The target is a MoaD/ThiS family protein from Methanosarcinaceae.

Target sequence: MKIRIRTFAKVKDILGADSFLECQEGTSMKELLKALRERAGKSEDQLFSRDGDLHSNLVLMMNGARIYEEDIDSLILAEGDEITLFSPVSGG

Starting nanobody, numbered sequentially along the chain: QVQLVESGGGLVQPRGSLRLSCAASGFTSAIDMVSWYRQAPGKEREMVSTILIGDDDINYSDSVKGRFTISRDNAKNTVYLHMNSLKPEDTAVYYCNAVSEDGQPWGQGTQVTVSS

The two are predicted to dock like this:
């Protein structure tokens, strides 16, 4: 199954602005994030903590809806799902 | 209450143009991102264009790239979708969505119909 990955700003410099991830049916959001960490390679520290969790300043969305940390372990992806990942630009 | 209101939809001939507006109100925190989505009858909602506010980093779906332009007017707290070279397959209800610390509201939608 194909999952669309859209990123912005600094995240796109690491993961690419718009790409697809091929994965098995039944892949969880947690497994998808692990694959994105592997794709980040040497830059993974810019997106993930040493424990493997997304940095709390990043916004994760699925199909236009924001996904929070407590939901990550339970979410299962489906064909054609769209994942968005970005770092909000703070003022000041 | 945070609120988004879309406007500017209508009936247009092929190769015509429209400008949609997404007016935001009630936000006390900065809006981080605004997106346009569309949903045609019998189809799933799909992303059309997204702008990350502040950086003005913009993404377009492949189906609209080169024809649609997203822009913003901070003084009016409004984001626009400029649609050119319209095709019958662009017929859909267009929705805007904003992401902020205040919430992630959706607008009510505005209908765009491109005659065949």
């Amino acid at each position: 199954m194909k999952i669309r990955i859209r990123t912005f700003a600094k995240v796109k410099d690491i993961l690419g602005a718009d790409s697809f991830l091929e994965c098995q049916e039944g892949t969880s959001m947690k497994e998808l994030l692990k694959a994105l960490r592997e794709r980040a390679g040497k830059s993974e520290d810019q997106l993930f903590s040493r424990d493997g969790d997304l940095h709390s300043n990043l916004v994760l969305m699925m199909n236009g809806a924001r996904i929070y940390e407590e939901d990550i372990d339970s979410l299962i992806l489906a064909e054609g799902d769209e994942i968005t990942l970005f770092s909000p630009v703070s003022g000041g | 209450q945070v609120q988004l209101v879309e406007s500017g939809g209508g009936l247009v001939q092929p190769r015509g143009s429209l400008r949609l507006s997404c007016a935001a109100s009630g936000f006390t925190s900065a809006i981080d991102m605004v997106s346009w989505y569309r949903q045609a009858p019998g189809k799933e909602r799909e992303m059309v264009s997204t702008i990350l506010i502040g950086d003005d980093d913009i993404n377009y779906s492949d189906s609209v790239k080169g024809r649609f332009t997203i822009s913003r007017d901070n003084a009016k707290n409004t984001v626009y979708l400029h649609m050119n070279s319209l095709k019958p397959e662009d017929t859909a209800v267009y929705y805007c969505n904003a992401v902020s610390e205040d919430g992630q509201p959706w607008g009510q939608g505005t209908q765009v119909t491109v005659s065949s």

All structures and changes in binding described here come from computer prediction, not from laboratory measurement.

Q: The starting nanobody is the first template. Its CDR2 residue Asp57 packs against the target's Phe8 and Lys12, forms a salt bridge with that lysine and hydrogen-bonds to the backbone of Ala9. What does Asp57Thr do?

A: Predicted affinity decreases sharply, and the mutant has no reliable binding pose. Threonine is shorter and uncharged, so it probably cannot replace the carboxylate's polar contacts.

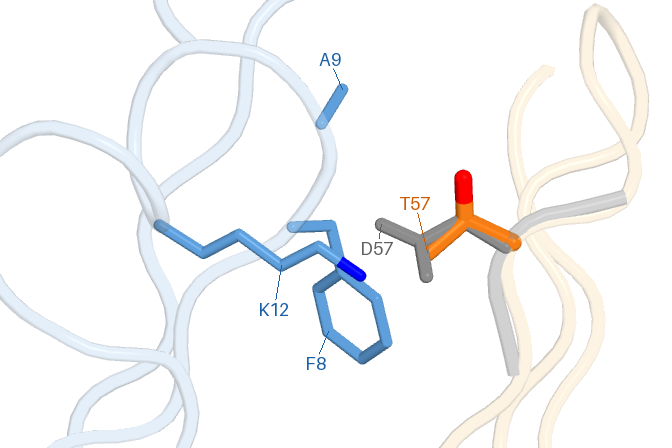
Asp57Thr near the target's Phe8, Ala9 and Lys12, with the old side chain gray, the new one orange and target residues blue. In every panel, a dashed line is a polar contact in that particular model; only those that persist from model to model count as bonds in the text.

Q: How does Asp57Tyr, an aromatic ring at the same site, compare with the template?

A: The calculation disfavors it, though less severely than threonine, and again finds no dependable pose. Tyrosine also lacks the charge to pair with the target's Lys12. Why it suffers less is unclear.

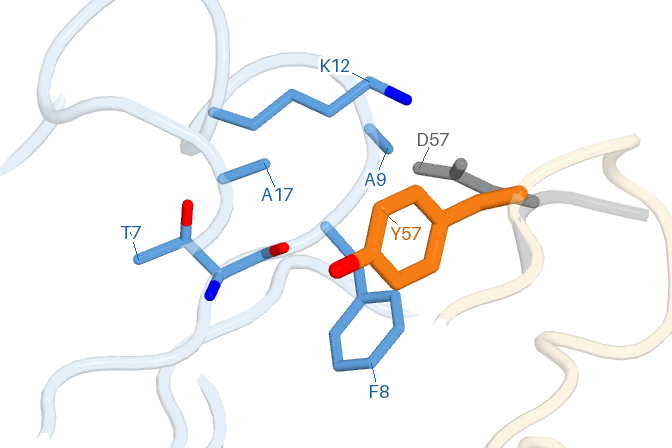
Asp57Tyr with the target's Phe8, Ala9, Lys12 and Ala17.

Q: Asp57Leu keeps roughly aspartate's shape beside the target's Phe8 and Lys12 but is nonpolar. What follows?

A: Predicted affinity decreases steeply, and the binder cannot be placed with certainty. Shape alone seems insufficient, since leucine can form neither a salt bridge nor a side-chain hydrogen bond.

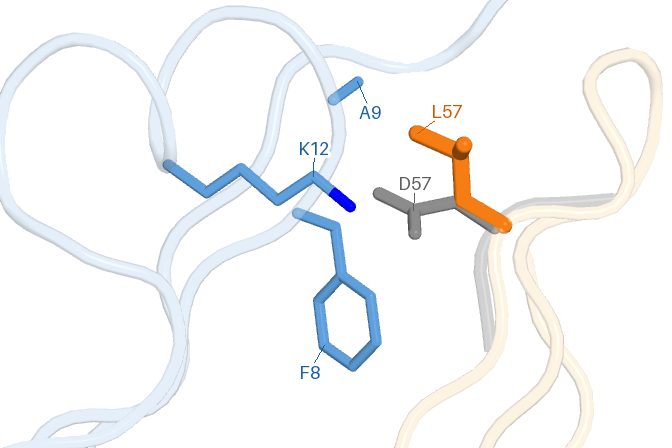
Asp57Leu beside the target's Phe8, Ala9 and Lys12.

Q: In CDR1, the binder's Asp32 rests against Pro88 in a target loop. What is the effect of Asp32Trp?

A: Predicted affinity increases, and this mutant becomes the template. Trp32 keeps the Pro88 contact and also reaches the target's Val59 and Phe86. A broad ring likely suits this nonpolar patch better than a small charged group.

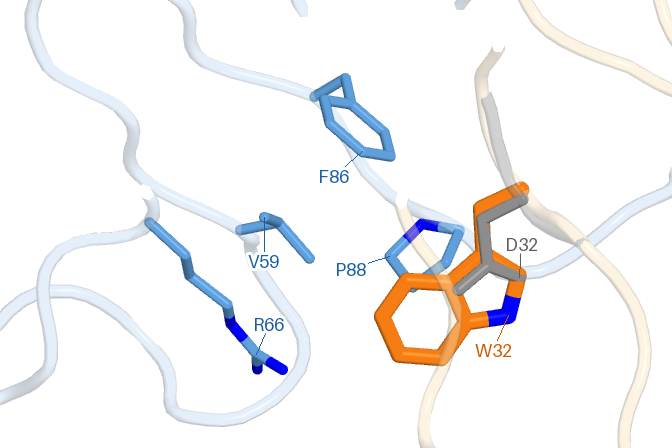
Asp32Trp among the target's Val59, Arg66, Phe86 and Pro88.

Q: The binder's Gln104, in CDR3, hydrogen-bonds to the backbone of the target's Gly64 and Arg66 and packs against Ala65. How does Gln104Tyr fare?

A: It is strongly disfavored by the calculation. Tyr104 lies against Arg66 without the backbone hydrogen bonds, and the binder's Asn59 loses its hydrogen bond to the target's Arg6. The exposed backbone of this loop appears to need a polar partner that the bulky ring cannot position.

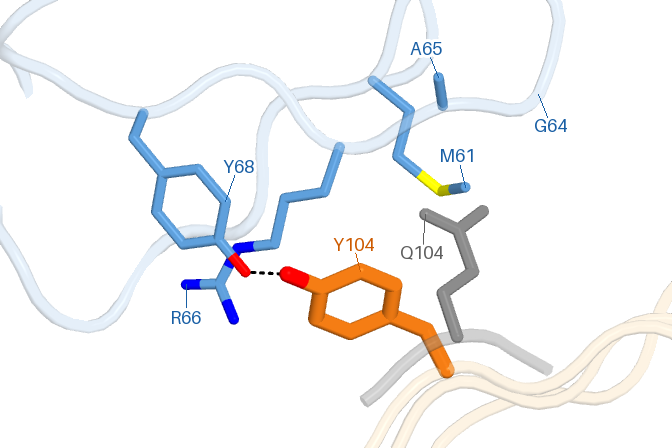
Gln104Tyr at the target's Gly64, Ala65 and Arg66.

Q: In this template, Asp57 still touches the target's Phe8, Ala9 and Lys12. What happens with Asp57Glu, which keeps the charge and adds a carbon?

A: There is a large decrease in predicted affinity. The binder shifts, and Glu57 only grazes the target's Ala9 and Ser90. The binder's Glu101 gains a salt bridge to Arg66 and its Gln104 gains packing, but Asn59 loses its bond to Arg6. Position 57 seems to need the right reach as well as the charge.

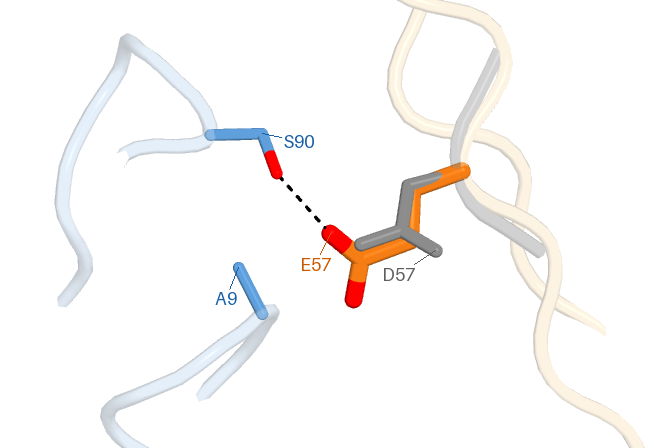
Asp57Glu with the target's Ala9 and Ser90.

Q: Gln104Ile puts a branched hydrocarbon where glutamine bonds to the target's Gly64 and Arg66 backbone. What is the result?

A: Predicted affinity decreases. Ile104 packs against Arg66 but cannot make glutamine's hydrogen bonds, which is the likely cost. The contacts do not explain why tyrosine does worse, unless its disturbance of the binder's Asn59 matters.

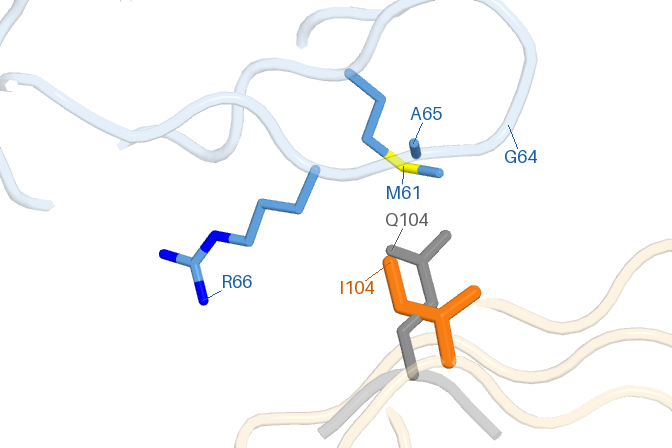
Gln104Ile near the target's Met61, Gly64, Ala65 and Arg66.

Q: The binder's Trp32 covers the target's Val59, Phe86 and Pro88. How does the smaller ring of Trp32Phe compare?

A: Predicted affinity is essentially unchanged, and the template keeps tryptophan. Phe32 holds Phe86 and Pro88 but lets go of Val59, while the binder's Glu101 gains a salt bridge to the target's Arg66. An aromatic face on Phe86 and Pro88 may be enough, although the new bridge could mask a loss.

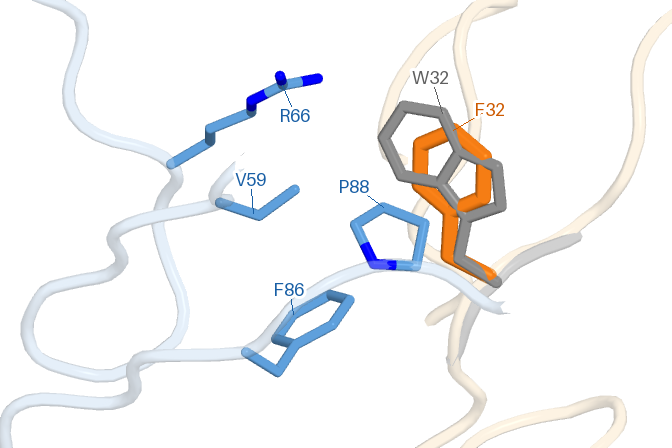
Trp32Phe with the target's Val59, Arg66, Phe86 and Pro88.

Q: In CDR2, Leu52 packs against the target's Phe8 and Phe86, and Asp55 just brushes its Ala9. What does Leu52Trp/Asp55Asn do?

A: The calculation disfavors the pair. Trp52 spreads over the target's Ala9 and Phe86 through Val89, Asn55 touches Val89, and the pose moves. The binder's framework gains contacts with Arg4, Arg6 and Phe20, but its Met47 leaves Arg6 and its Asp57 loses both Phe8 and Ala9. The larger ring may push the binder out of register, though the two replacements cannot be judged separately.

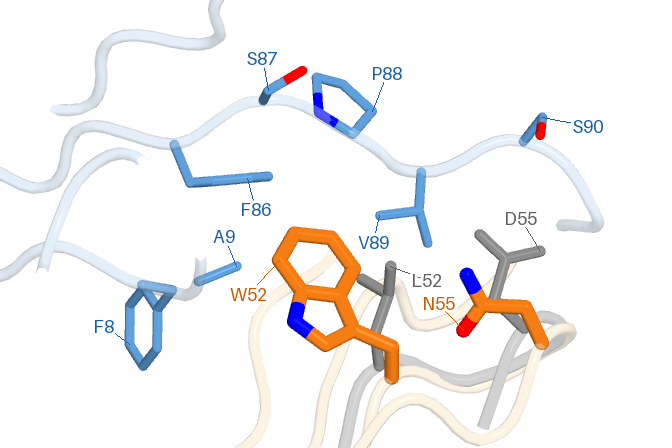
Leu52Trp/Asp55Asn near the target's Phe8, Ala9 and residues Phe86 to Ser90.

Q: What about Leu52Phe alone, at the same spot against the target's Phe8 and Phe86?

A: Predicted affinity stays about level, so leucine remains. Phe52 keeps those contacts and adds the target's Ala9 and Val89, while the binder's Asp57 loses its hydrogen bond to Ala9. The gain and the loss plausibly cancel.

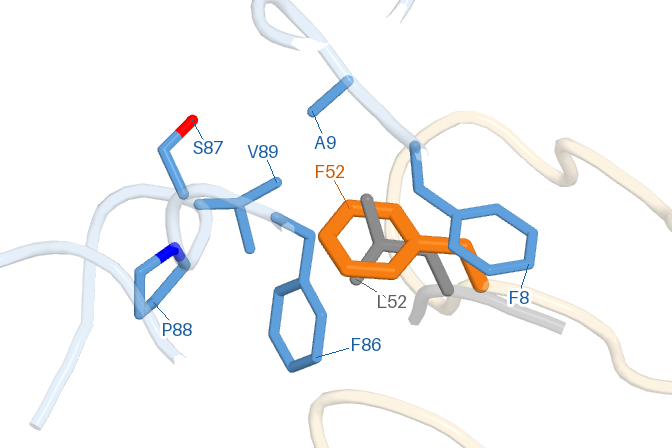
Leu52Phe with the target's Phe8, Ala9, Phe86 and Val89.

Q: Asp57Asn puts a neutral amide of the same size where aspartate meets the target's Phe8, Ala9 and Lys12. How does it fare?

A: Predicted affinity decreases greatly. Asn57 has only a faint hold on those residues, and the binder's Leu52 leaves Phe8, although Trp32 picks up Arg66. Taken with glutamate, this suggests that the site needs both a negative charge and a short side chain.

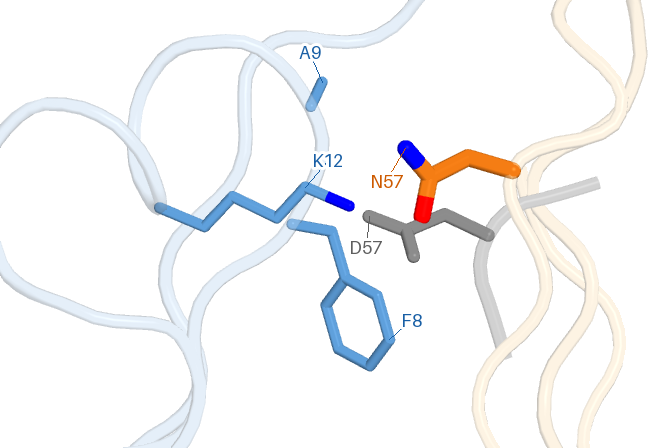
Asp57Asn beside the target's Phe8, Ala9 and Lys12.

Q: Neither Ser29 in CDR1 nor Glu101 in CDR3 touches the target consistently in the template. What is the effect of Ser29Leu/Glu101Tyr?

A: This mutant is favored by the calculation and becomes the template. Leu29 still has no stable contact, and Tyr101 merely skims the target's Arg66. Elsewhere, the binder's Trp32 gains packing with Arg66 and its Asp57 with Lys12. The benefit may be indirect, but the contacts do not settle its cause or which replacement is responsible.

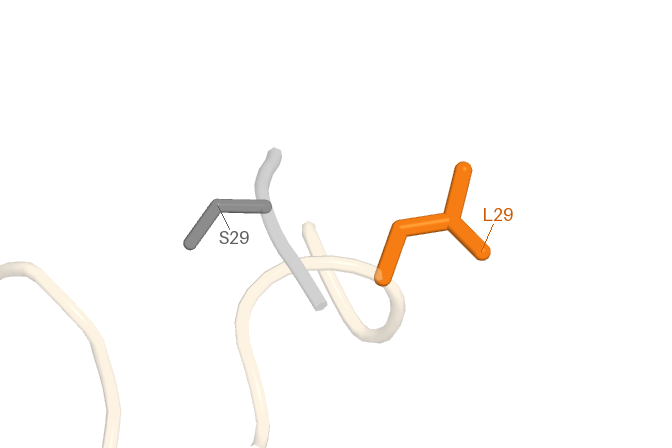
Ser29Leu, with no target residue close enough to be drawn.

Q: Gln104 still bonds to the backbone of the target's Gly64 and Arg66 and leans on Ala65. What does the shorter amide of Gln104Asn do?

A: Predicted affinity increases, and the replacement joins the template. Asn104 keeps the backbone hydrogen bonds without the Ala65 contact. The binder's Tyr37 now packs against the target's Asn63 and bonds to the Gly64 backbone, and its Met33 reaches Thr84, while Asp57 loses some packing with Lys12. The shorter amide probably lets the binder settle closer to this loop.

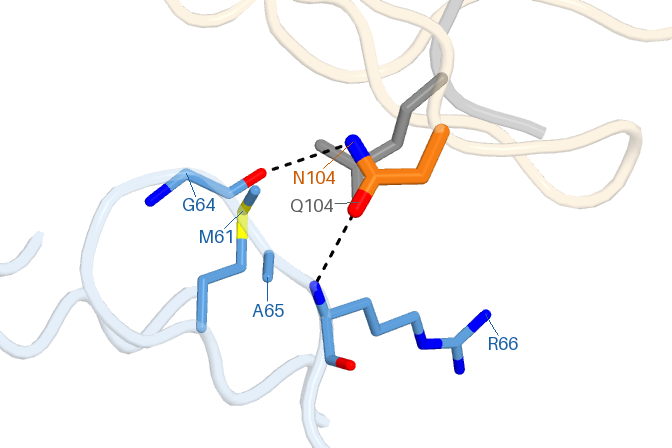
Gln104Asn at the target's Met61, Gly64, Ala65 and Arg66.

Q: In CDR3, Asn97 packs against the target's Gly64 and bonds to its backbone, and Asn104 bonds to the backbone of Gly64 and Arg66. What follows from Asn97Glu/Asn104Ile?

A: The calculation heavily disfavors it. In a shifted pose, Glu97 forms a salt bridge with the target's Arg6, and Ile104 packs against Met61, Gly64 and Thr84. The binder's Tyr37 trades the loop for Arg6, and its Met33 leaves Thr84. Losing the backbone hydrogen bonds is the likely cause. Isoleucine at 104 was already disfavored on an earlier template, so the share due to Glu97 is unknown.

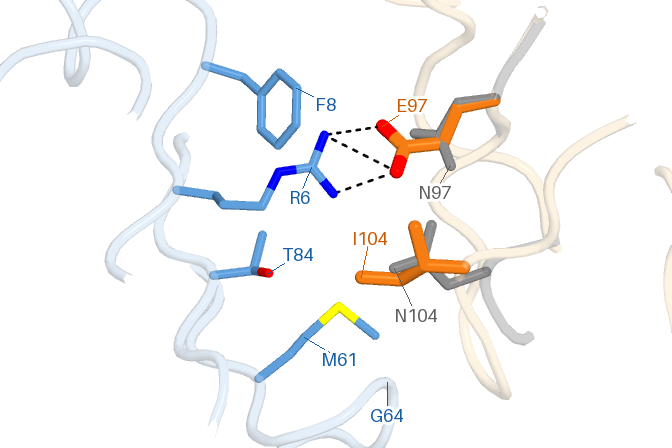
Asn97Glu/Asn104Ile with the target's Arg6, Phe8, Met61, Gly64 and Thr84.

Q: The binder's Met33, in CDR1, lies on the target's Phe8, Thr84 and Phe86, while its Asn97 bonds to Gly64. How does Met33Asn/Asn97Leu compare?

A: Predicted affinity decreases markedly, and no trustworthy pose emerges. The mutant puts a polar group on a largely nonpolar surface and a nonpolar one against exposed backbone. Either mismatch could be responsible.

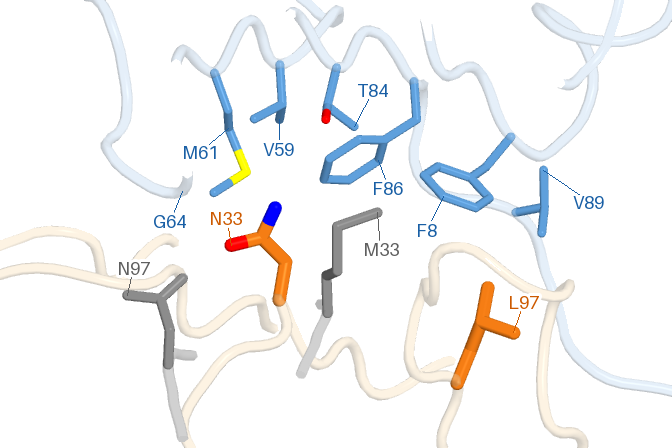
Met33Asn/Asn97Leu near the target's Phe8, Met61, Gly64, Thr84 and Phe86.

Q: In CDR2, Thr50 touches the target's Phe8, and Leu52 touches Phe8 and Phe86. What does Thr50Trp/Leu52Ser do?

A: It is strongly disfavored by the calculation, which leaves the binder's position uncertain. Tryptophan may crowd Phe8, and serine may leave the aromatic rings poorly covered, but neither replacement is tested alone.

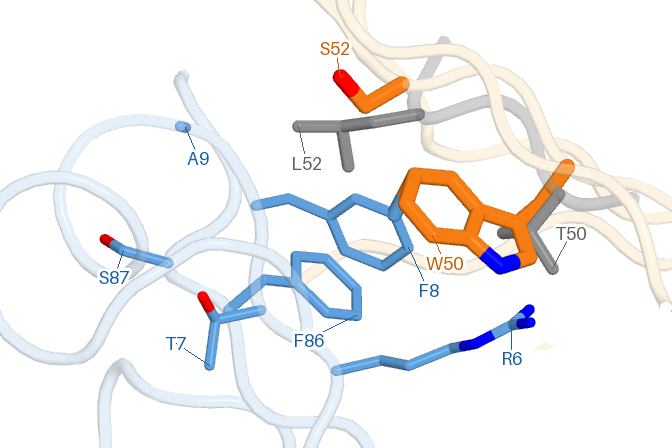
Thr50Trp/Leu52Ser near the target's Arg6, Phe8, Ala9 and Phe86.

The best design overall carries Ser29Leu/Asp32Trp/Glu101Tyr/Gln104Asn. Its interface is modelled with confidence, and its predicted affinity is far higher than that of the starting nanobody.

Final sequence: QVQLVESGGGLVQPRGSLRLSCAASGFTLAIWMVSWYRQAPGKEREMVSTILIGDDDINYSDSVKGRFTISRDNAKNTVYLHMNSLKPEDTAVYYCNAVSYDGNPWGQGTQVTVSS

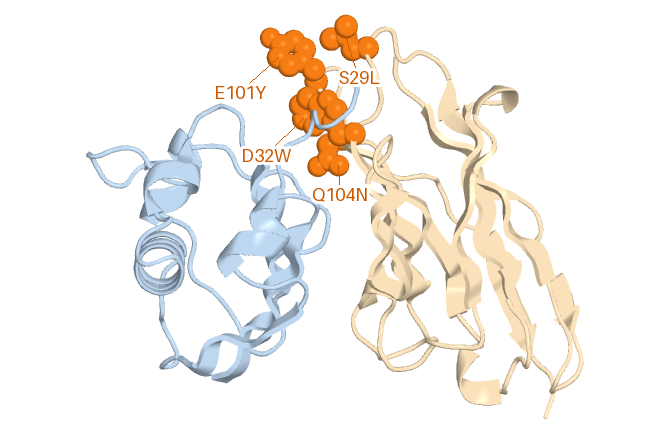
The final complex, with the target pale blue, the binder pale orange and side chains that differ from the start as orange spheres.

The predictions favor a binder that covers the target's nonpolar strand surface and meets the polar groups around it precisely. The target's Phe8 and Phe86 are covered by the binder's Met33, Thr50 and Leu52, with Val99 extending to Met61. Position 52 accepts leucine or phenylalanine, and position 32 does best with an aromatic ring over Phe86 and Pro88.

At one edge, the calculation favors aspartate at 57, paired with the target's Lys12, over every alternative tried. At the other, it favors an amide at 104, asparagine above glutamine, bonding to the Gly64 and Arg66 backbone, with the binder's Asn97 and Tyr37 also engaging Gly64. The binder's Asn59 and Asp62 meet the target's Arg6 and Arg4, but are never varied. Leu29 and Tyr101 are supported only as a pair.

The predictions argue against neutralizing or lengthening the side chain at 57, and against placing a hydrocarbon or ring at 104. Less certainly, since they come from paired replacements, they discourage tryptophan at 50 or 52, small polar residues at 33 or 52, and giving up the amide at 97.